Designing a minibinder for a Micromonospora family I36 peptidase inhibitor

The surface that the binder covered on this target, a family I36 peptidase inhibitor from Micromonospora, combined exposed aromatic rings, acidic side chains and accessible stretches of backbone. The starting design, a 93-residue helical minibinder, met it mainly with its second helix. All structures and outcomes described here were computed, and none was measured in an experiment.

Target sequence: MRVVAAGTLMSGAAVTATATPAEAAALNCPYPYTCLYDFNKVMMHRYQVVTSTFQSVSDGADVAYGVNSRNDDVVFVRYTNGLVRCMPAGTPNTIYDVGYYGVTNGIRIDSSSSCGSTIKVPVA

Starting binder sequence: NILDWLIENIRILRAILEALQARVERRGAEDPRNAKLLREIQRLIGRLNMQLNHVQRFRAAGGQGESEEEEEDPREVQRDKLREVERIYRRVV

Predicted complex (target, then binder):
């Protein structure tokens, strides 16, 4: 009697959903920035300063994607609905679906290298 | 099952928004309201595409996600999306 794992068929569907490193590189978020992009992947904002409070994000309804080019600093993203999410450090070639949770209203580069208990922004 | 329902629901909402987008585009006017409506429609389509990609990856992984369930009921999430689509519909129609 053999058990067949139904979940092993992910390769076809899941792969089509994931952004590639070439797409992240094409967005050109240079070290040491956190970069935010609209739904057309045009850069809207970039941030390089570690702060203790959230920096405001203008036109947050248009924010779709983010890249954290920093090696040792996480980035917290705040939304108008009160949620906070995290873009991990050391992921310069990862595009995050920042717009997944709604309208962005804050960004904060933190000196911590770990998101801790803060839920991560989905990878695009 | 709930994942199949969710995928179908997302596709239906996206199709409605694409039809609304086409209607606003046919008005194609110099009217700044049409340009604003198109941006709003495009943003919501973009968020639905993000949601669909996430759900499809989750299903392909056998329903195992990274998320500790923060207890977001998919039906509640989709009701919020439907309300957004309805608001756009009222402004288009």
């Amino acid at each position: 009697m053999r058990v067949v794992a139904a979940g092993t068929l992910m390769s076809g569907a899941a792969v089509t959903a994931t952004a590639t490193p070439a797409e992240a590189a094409a967005l050109n978020c240079p070290y040491p920035y956190t970069c935010l992009y609209d739904f057309n992947k045009v850069m809207m904002h970039r941030y390089q300063v570690v702060t203790s409070t959230f920096q405001s994000v203008s036109d947050g309804a248009d924010v779709a994607y983010g890249v954290n080019s920093r090696n040792d600093d996480v980035v917290f993203v705040r939304y108008t609905n009160g949620l906070v999410r995290c873009m991990p450090a050391g992921t310069p070639n990862t595009i995050y679906d920042v717009g997944y949770y709604g309208v962005t209203n804050g960004i904060r580069i933190d000196s911590s290298s770990s998101c801790g208990s803060t839920i991560k922004v989905p990878v695009a | 099952n709930i994942l199949d329902w969710l995928i179908e629901n997302i596709r239906i909402l996206r199709a409605i928004l694409e039809a609304l987008q086409a209607r606003v585009e046919r008005r194609g006017a110099e009217d700044p309201r049409n340009a604003k409506l198109l941006r709003e429609i495009q943003r919501l389509i973009g968020r639905l595409n993000m949601q669909l990609n996430h759900v499809q990856r989750f299903r392909a992984a056998g329903g195992q996600g990274e998320s500790e369930e923060e207890e977001e009921d998919p039906r509640e999430v989709q009701r919020d999306k439907l309300r957004e689509v309805e608001r756009i519909y009222r402004r288009v129609v």

Each step made one substitution in the binder and compared the result with the reference, meaning the best design up to that point.

Step 1. Arg57Gln changed a second-helix residue that lay against target Ala17 and hydrogen-bonded to the backbones of target Ala17 and Val123. It was predicted to impair binding. Glutamine only grazed target Thr18 and Val123, the binder shifted, and its Arg47 and Glu70 lost their packing on target Gly99 and Ile119, respectively. The shorter, neutral side chain probably could not replace arginine's bonds to the backbone.

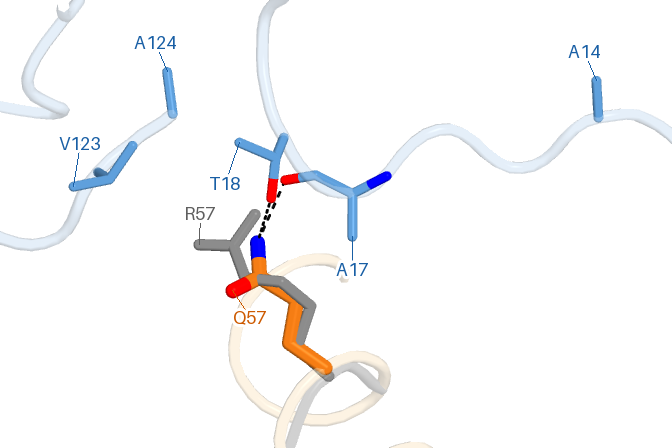
Arg57Gln near target Ala17, Thr18 and Val123, with the old side chain in gray, the new one in orange and target residues in blue. In every panel, a dashed line is a polar contact in that particular model; the text goes by what most predictions agree on, which may be fewer bonds.

Step 2. Gly46Ser added a side chain where the second helix only brushed target Phe39. Predicted binding was essentially unchanged, and the substitution was not kept. Serine packed on Phe39 and binder His54 reached target Pro122, but binder Arg43 left Phe39 and binder Glu70 left target Ile119. The gains and losses may have cancelled.

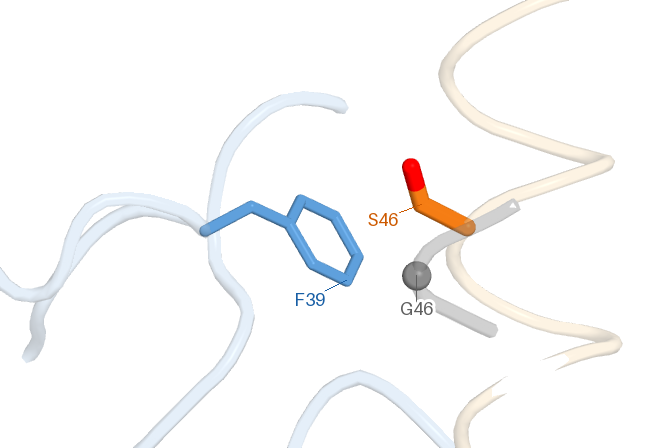
Gly46Ser beside target Phe39.

Step 3. Met50Tyr replaced the second-helix residue nestled among target Phe39, Ala64, Tyr65, Asp97, Gly99 and Tyr100. The model predicted severely impaired binding and could not place the binder reliably. A rigid ring may have been unable to follow a pocket that flexible methionine fitted.

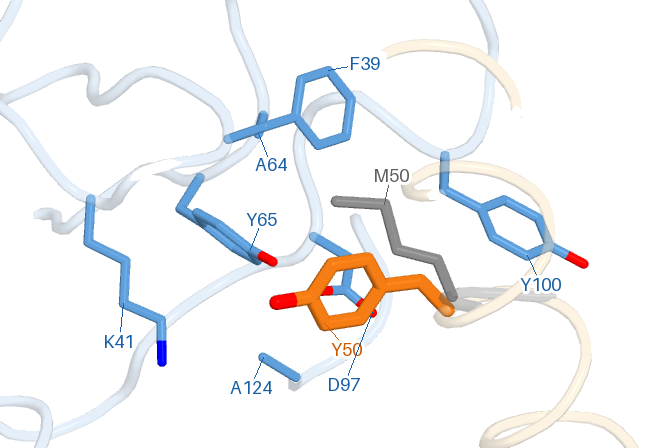
Met50Tyr among target Phe39, Ala64, Tyr65, Asp97 and Tyr100.

Step 4. Met50Gln put an amide in place of the methionine in that same, largely aromatic pocket. This was predicted to impair binding sharply, and no dependable pose emerged. Glutamine is close to methionine in size, which suggested that the site needed nonpolar character as well as a suitable shape.

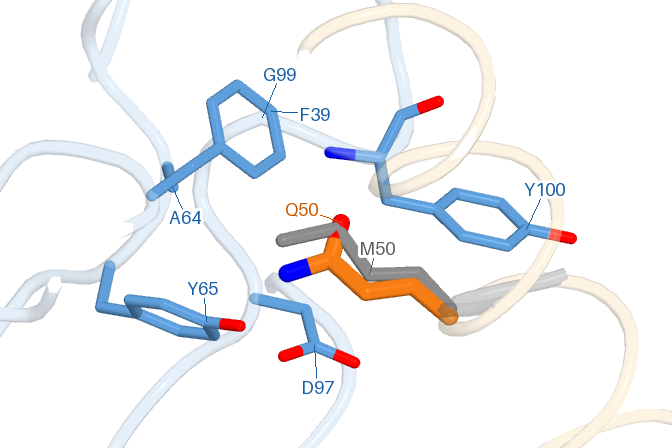
Met50Gln with target Phe39, Ala64, Tyr65, Asp97, Gly99 and Tyr100.

Step 5. Met50Trp exchanged the methionine between target Phe39, Tyr65 and Tyr100 for the largest aromatic side chain. A large impairment of binding was predicted, with the binder's position left uncertain. Hydrophobicity alone apparently did not suffice, perhaps because the indole was too broad.

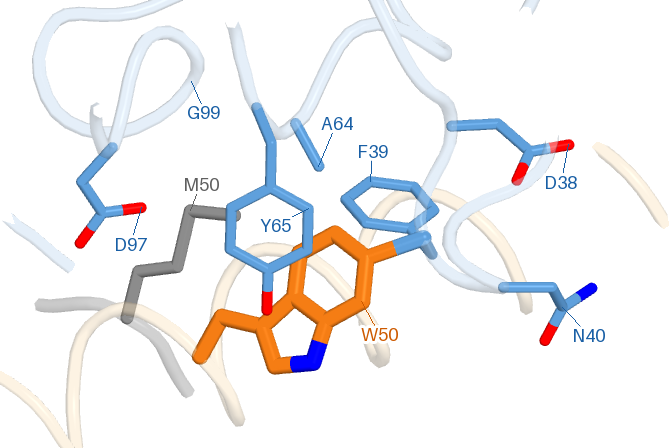
Met50Trp near target Phe39, Ala64, Tyr65, Asp97 and Gly99.

Step 6. Arg57Leu made a nonpolar residue of the arginine that bonded to the backbones of target Ala17 and Val123. It was predicted to impair binding greatly, and the complex had no convincing arrangement. Leucine's side chain cannot donate hydrogen bonds, so the loss of those links was a likely cause.

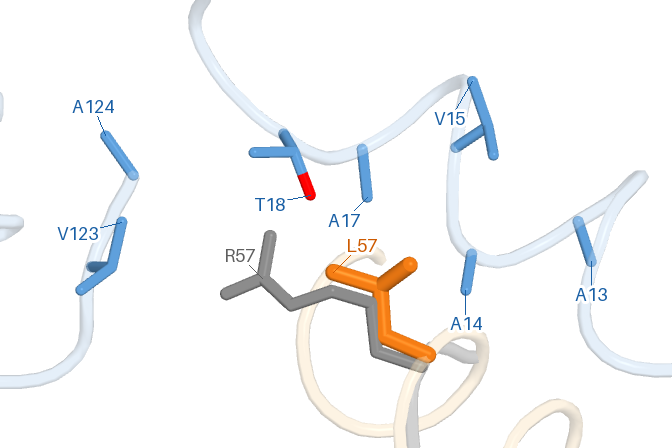
Arg57Leu near target Ala17, Thr18, Val123 and Ala124.

Step 7. Arg57Ser offered a small hydroxyl in place of the arginine reaching target Ala17 and Val123. Predicted binding was heavily impaired. Serine made no lasting contact, the binder moved, and its Glu70 came away from target Ile119. Polarity seemed of little use without the length to reach the target.

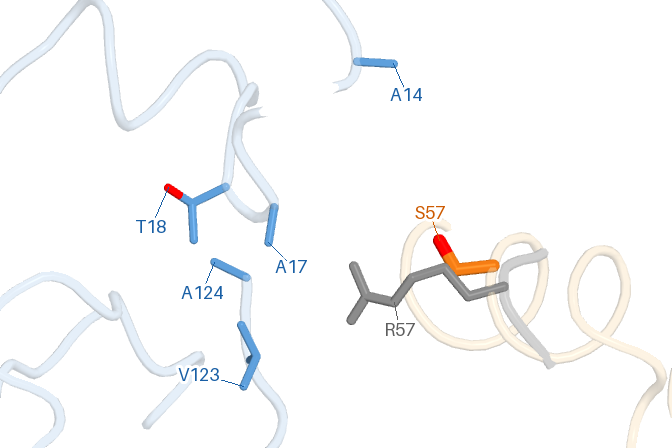
Arg57Ser near target Ala17, Thr18, Val123 and Ala124.

Step 8. His54Phe altered the second-helix ring that rested on target Tyr100. The prediction was for substantially impaired binding. Phenylalanine still packed on Tyr100, but the pose changed and binder Glu70 lost target Ile119. These contacts did not explain so large an effect, though histidine's polar nitrogens may have mattered.

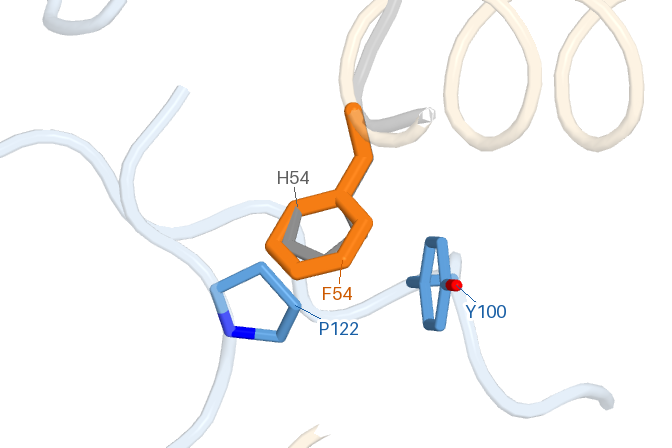
His54Phe beside target Tyr100 and Pro122.

Step 9. Arg57Tyr placed a phenol where arginine had bonded to the backbones of target Ala17 and Val123. It was predicted to impair binding severely, leaving no trustworthy pose. Tyrosine is long and can donate a hydrogen bond, so its result suggested that arginine's flexibility, charge or multiple donors also counted.

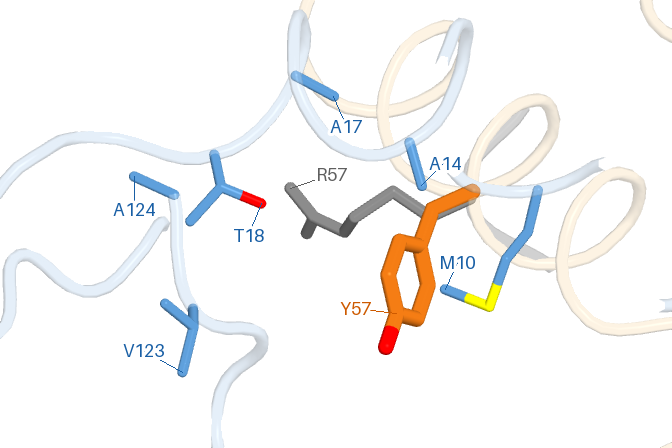
Arg57Tyr near target Ala14, Ala17, Thr18 and Val123.

Step 10. Lys81Arg changed a third-helix lysine that had no persistent contact with the target. The substitution was predicted to improve binding, and this design became the reference. Arginine formed a hydrogen bond to the backbone of target Tyr100. Since both residues are positive, the gain probably came from the reach and bonding geometry of the guanidinium group.

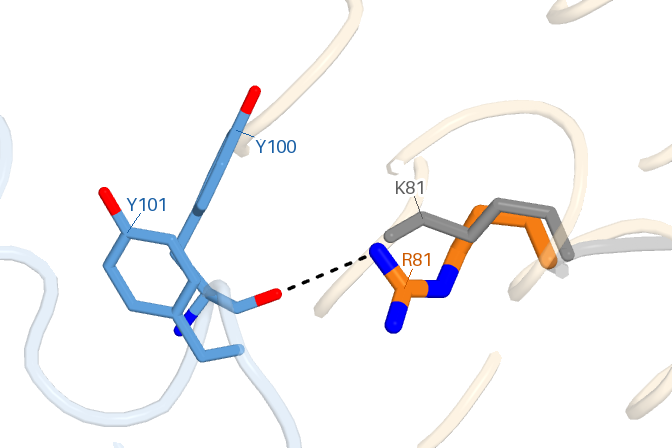
Lys81Arg beside target Tyr100 and Tyr101.

Step 11. Arg81Val put a short, branched residue in place of the arginine bonded to the backbone of target Tyr100. Binding was predicted to be greatly impaired, and the binder could not be positioned with confidence. Valine could not supply that bond, but lysine had managed without it. Lost charge or valine's poorer fit in a helix may therefore have contributed.

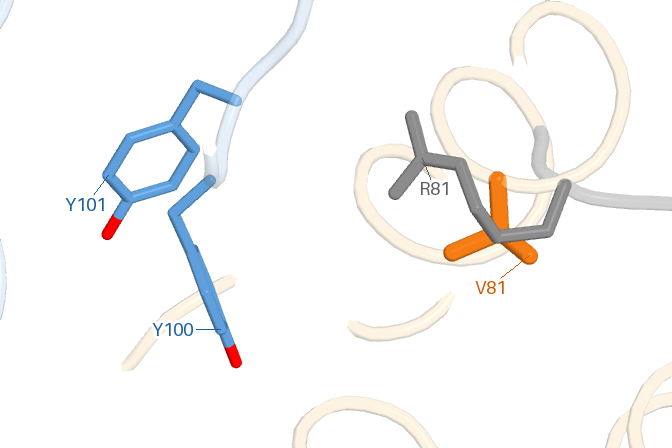
Arg81Val beside target Tyr100 and Tyr101.

Step 12. Asn49Asp introduced a negative charge at a second-helix position with no regular target contact. It made no appreciable difference to predicted binding, so the reference stood. Aspartate did not engage the target either, and this position seemed to lie outside the working interface despite being next to binder Met50.

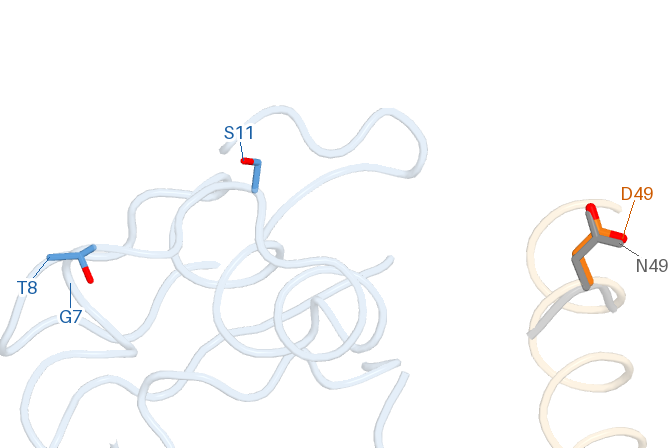
Asn49Asp with target Gly7, Thr8 and Ser11.

Step 13. Gln51Leu replaced a polar second-helix residue that packed on target Tyr100. The model predicted improved binding, and leucine joined Arg81 in the reference. It packed on the same tyrosine and gained no new partner. The likely benefit was a better chemical match, with hydrocarbon covering the aromatic ring where an amide had been.

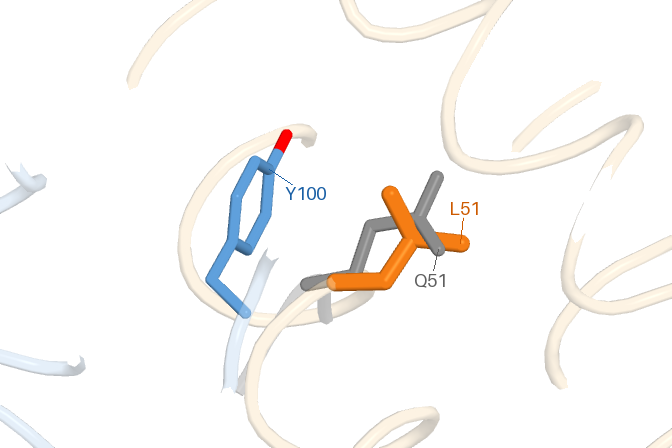
Gln51Leu against target Tyr100.

Step 14. Arg43Asp reversed the charge of a second-helix residue that packed on target Phe39 and Ala61 and formed a salt bridge with target Asp62. The reversal was predicted to impair binding drastically, and no reliable complex was obtained. Aspartate would be expected to repel Asp62 and to be too short to preserve the packing.

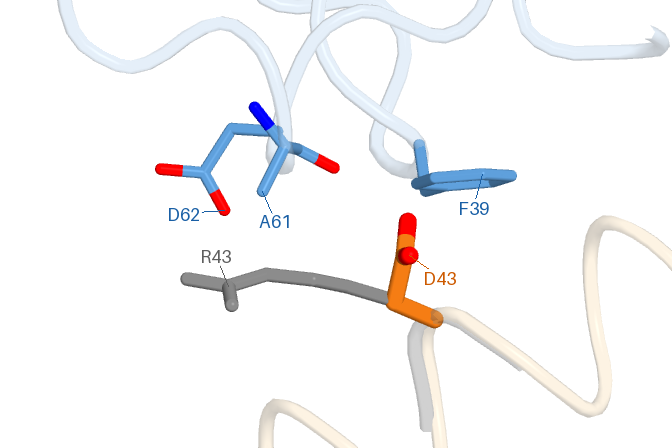
Arg43Asp near target Phe39, Ala61 and Asp62.

Step 15. Pro74Met changed a third-helix proline that made only glancing contact with target Tyr100. Binding was predicted to improve, and the substitution was carried forward. Methionine itself hardly touched Tyr100, but neighbouring binder Asp73 now formed a salt bridge with target Arg85 and both packed on and hydrogen-bonded to target Tyr101. Binder Glu72 gave up its own bridge to Arg85, while binder His54 lost hydrogen bonds to target Asp97 and the backbone of target Val123. The gain was probably indirect, with removal of proline's backbone constraint letting Asp73 settle against the target.

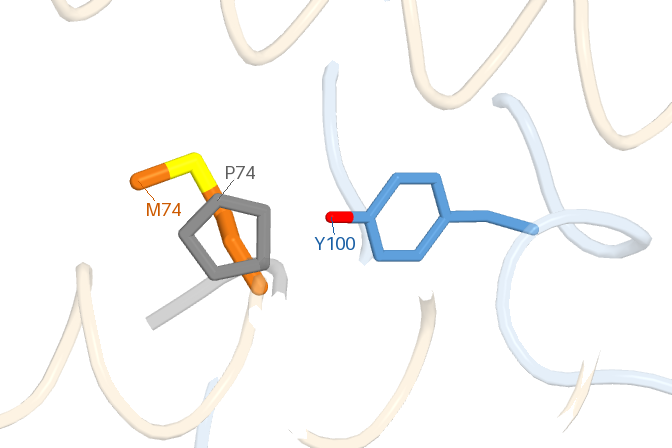
Pro74Met beside target Tyr100.

Step 16. Met50Trp was made again on the updated reference, where methionine packed on target Ala64, Tyr65, Asp97, Gly99 and Tyr100. It was predicted to impair binding by a wide margin. This time tryptophan had a defined position, retaining all those partners and adding target Phe39, but binder Arg57 lost its bond to the backbone of target Val123. The bulky ring may have touched more of the pocket while fitting it less well.

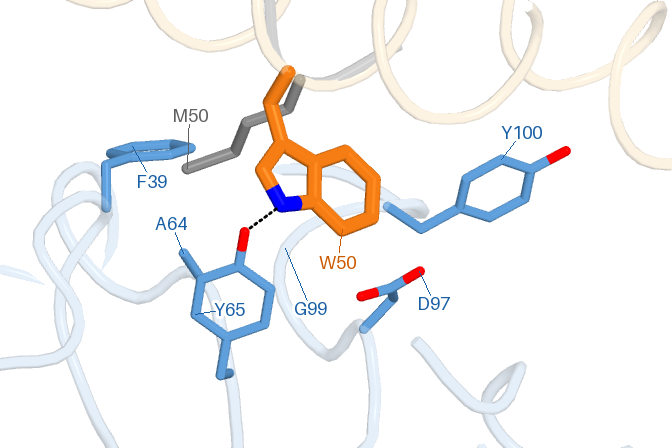
Met50Trp among target Phe39, Ala64, Tyr65, Asp97, Gly99 and Tyr100.

Step 17. His54Arg lengthened the binder residue that now lay on target Tyr100 and Pro122. Predicted binding stayed about level, and histidine was retained. Arginine kept both contacts, and binder Arg57 gained a hydrogen bond to the backbone of target Ala124. Alongside the phenylalanine result, this suggested that the position suited side chains combining a flat surface with polar nitrogens.

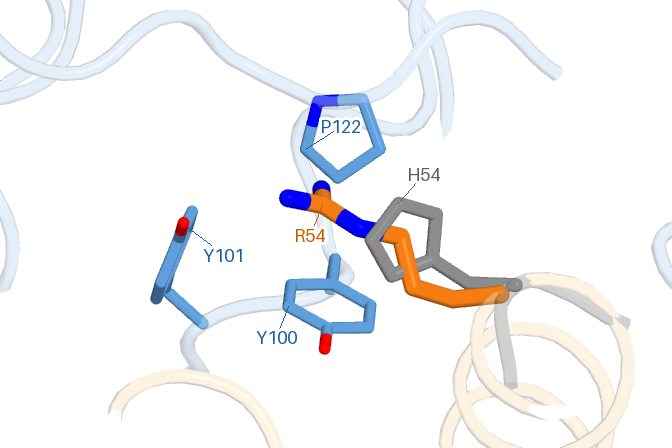
His54Arg with target Tyr100, Tyr101 and Pro122.

The best design overall came from step 15 and carried Gln51Leu/Pro74Met/Lys81Arg. It was predicted to bind far better than the starting design, and its interface was modelled with confidence.

Final binder sequence: NILDWLIENIRILRAILEALQARVERRGAEDPRNAKLLREIQRLIGRLNMLLNHVQRFRAAGGQGESEEEEEDMREVQRDRLREVERIYRRVV

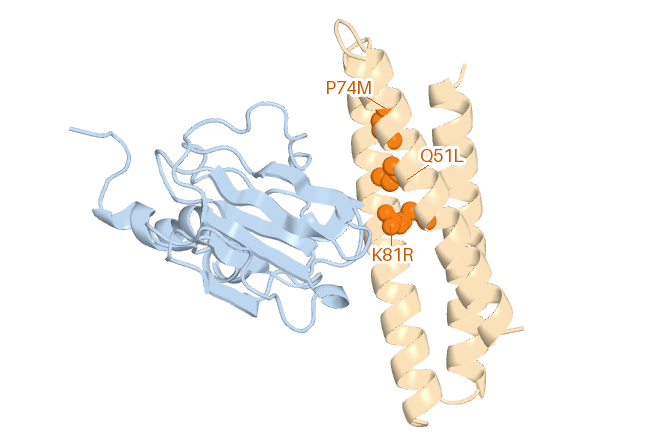
The final complex, with the target in pale blue, the binder in pale orange and the side chains that differ from the start as orange spheres.

The predictions favored a binder built around target Tyr100 and the adjoining pocket. Binder position 50 called for flexible, nonpolar methionine, while leucine at 51 and histidine or arginine at 54 covered the tyrosine. Around this core, they favored arginines at binder position 43 for target Asp62, at 57 for the backbone of target Val123 and at 81 for the backbone of target Tyr100. On the third helix, methionine was preferred to proline at 74, apparently helping binder Asp73 meet target Arg85 and Tyr101. Binder Arg47 bonded to the backbones of target Ala61, Gly99 and Gly102, and binder Val77 packed on target Tyr100 and Tyr101, although neither was tested by substitution.

The modelled results argued against aromatic rings or glutamine at binder position 50, phenylalanine at 54, an acid at 43, valine at 81 and every replacement tried at 57. Additional contacts did not guarantee better predicted binding, which appeared to depend more on a close nonpolar fit at the centre and long hydrogen-bond donors around it.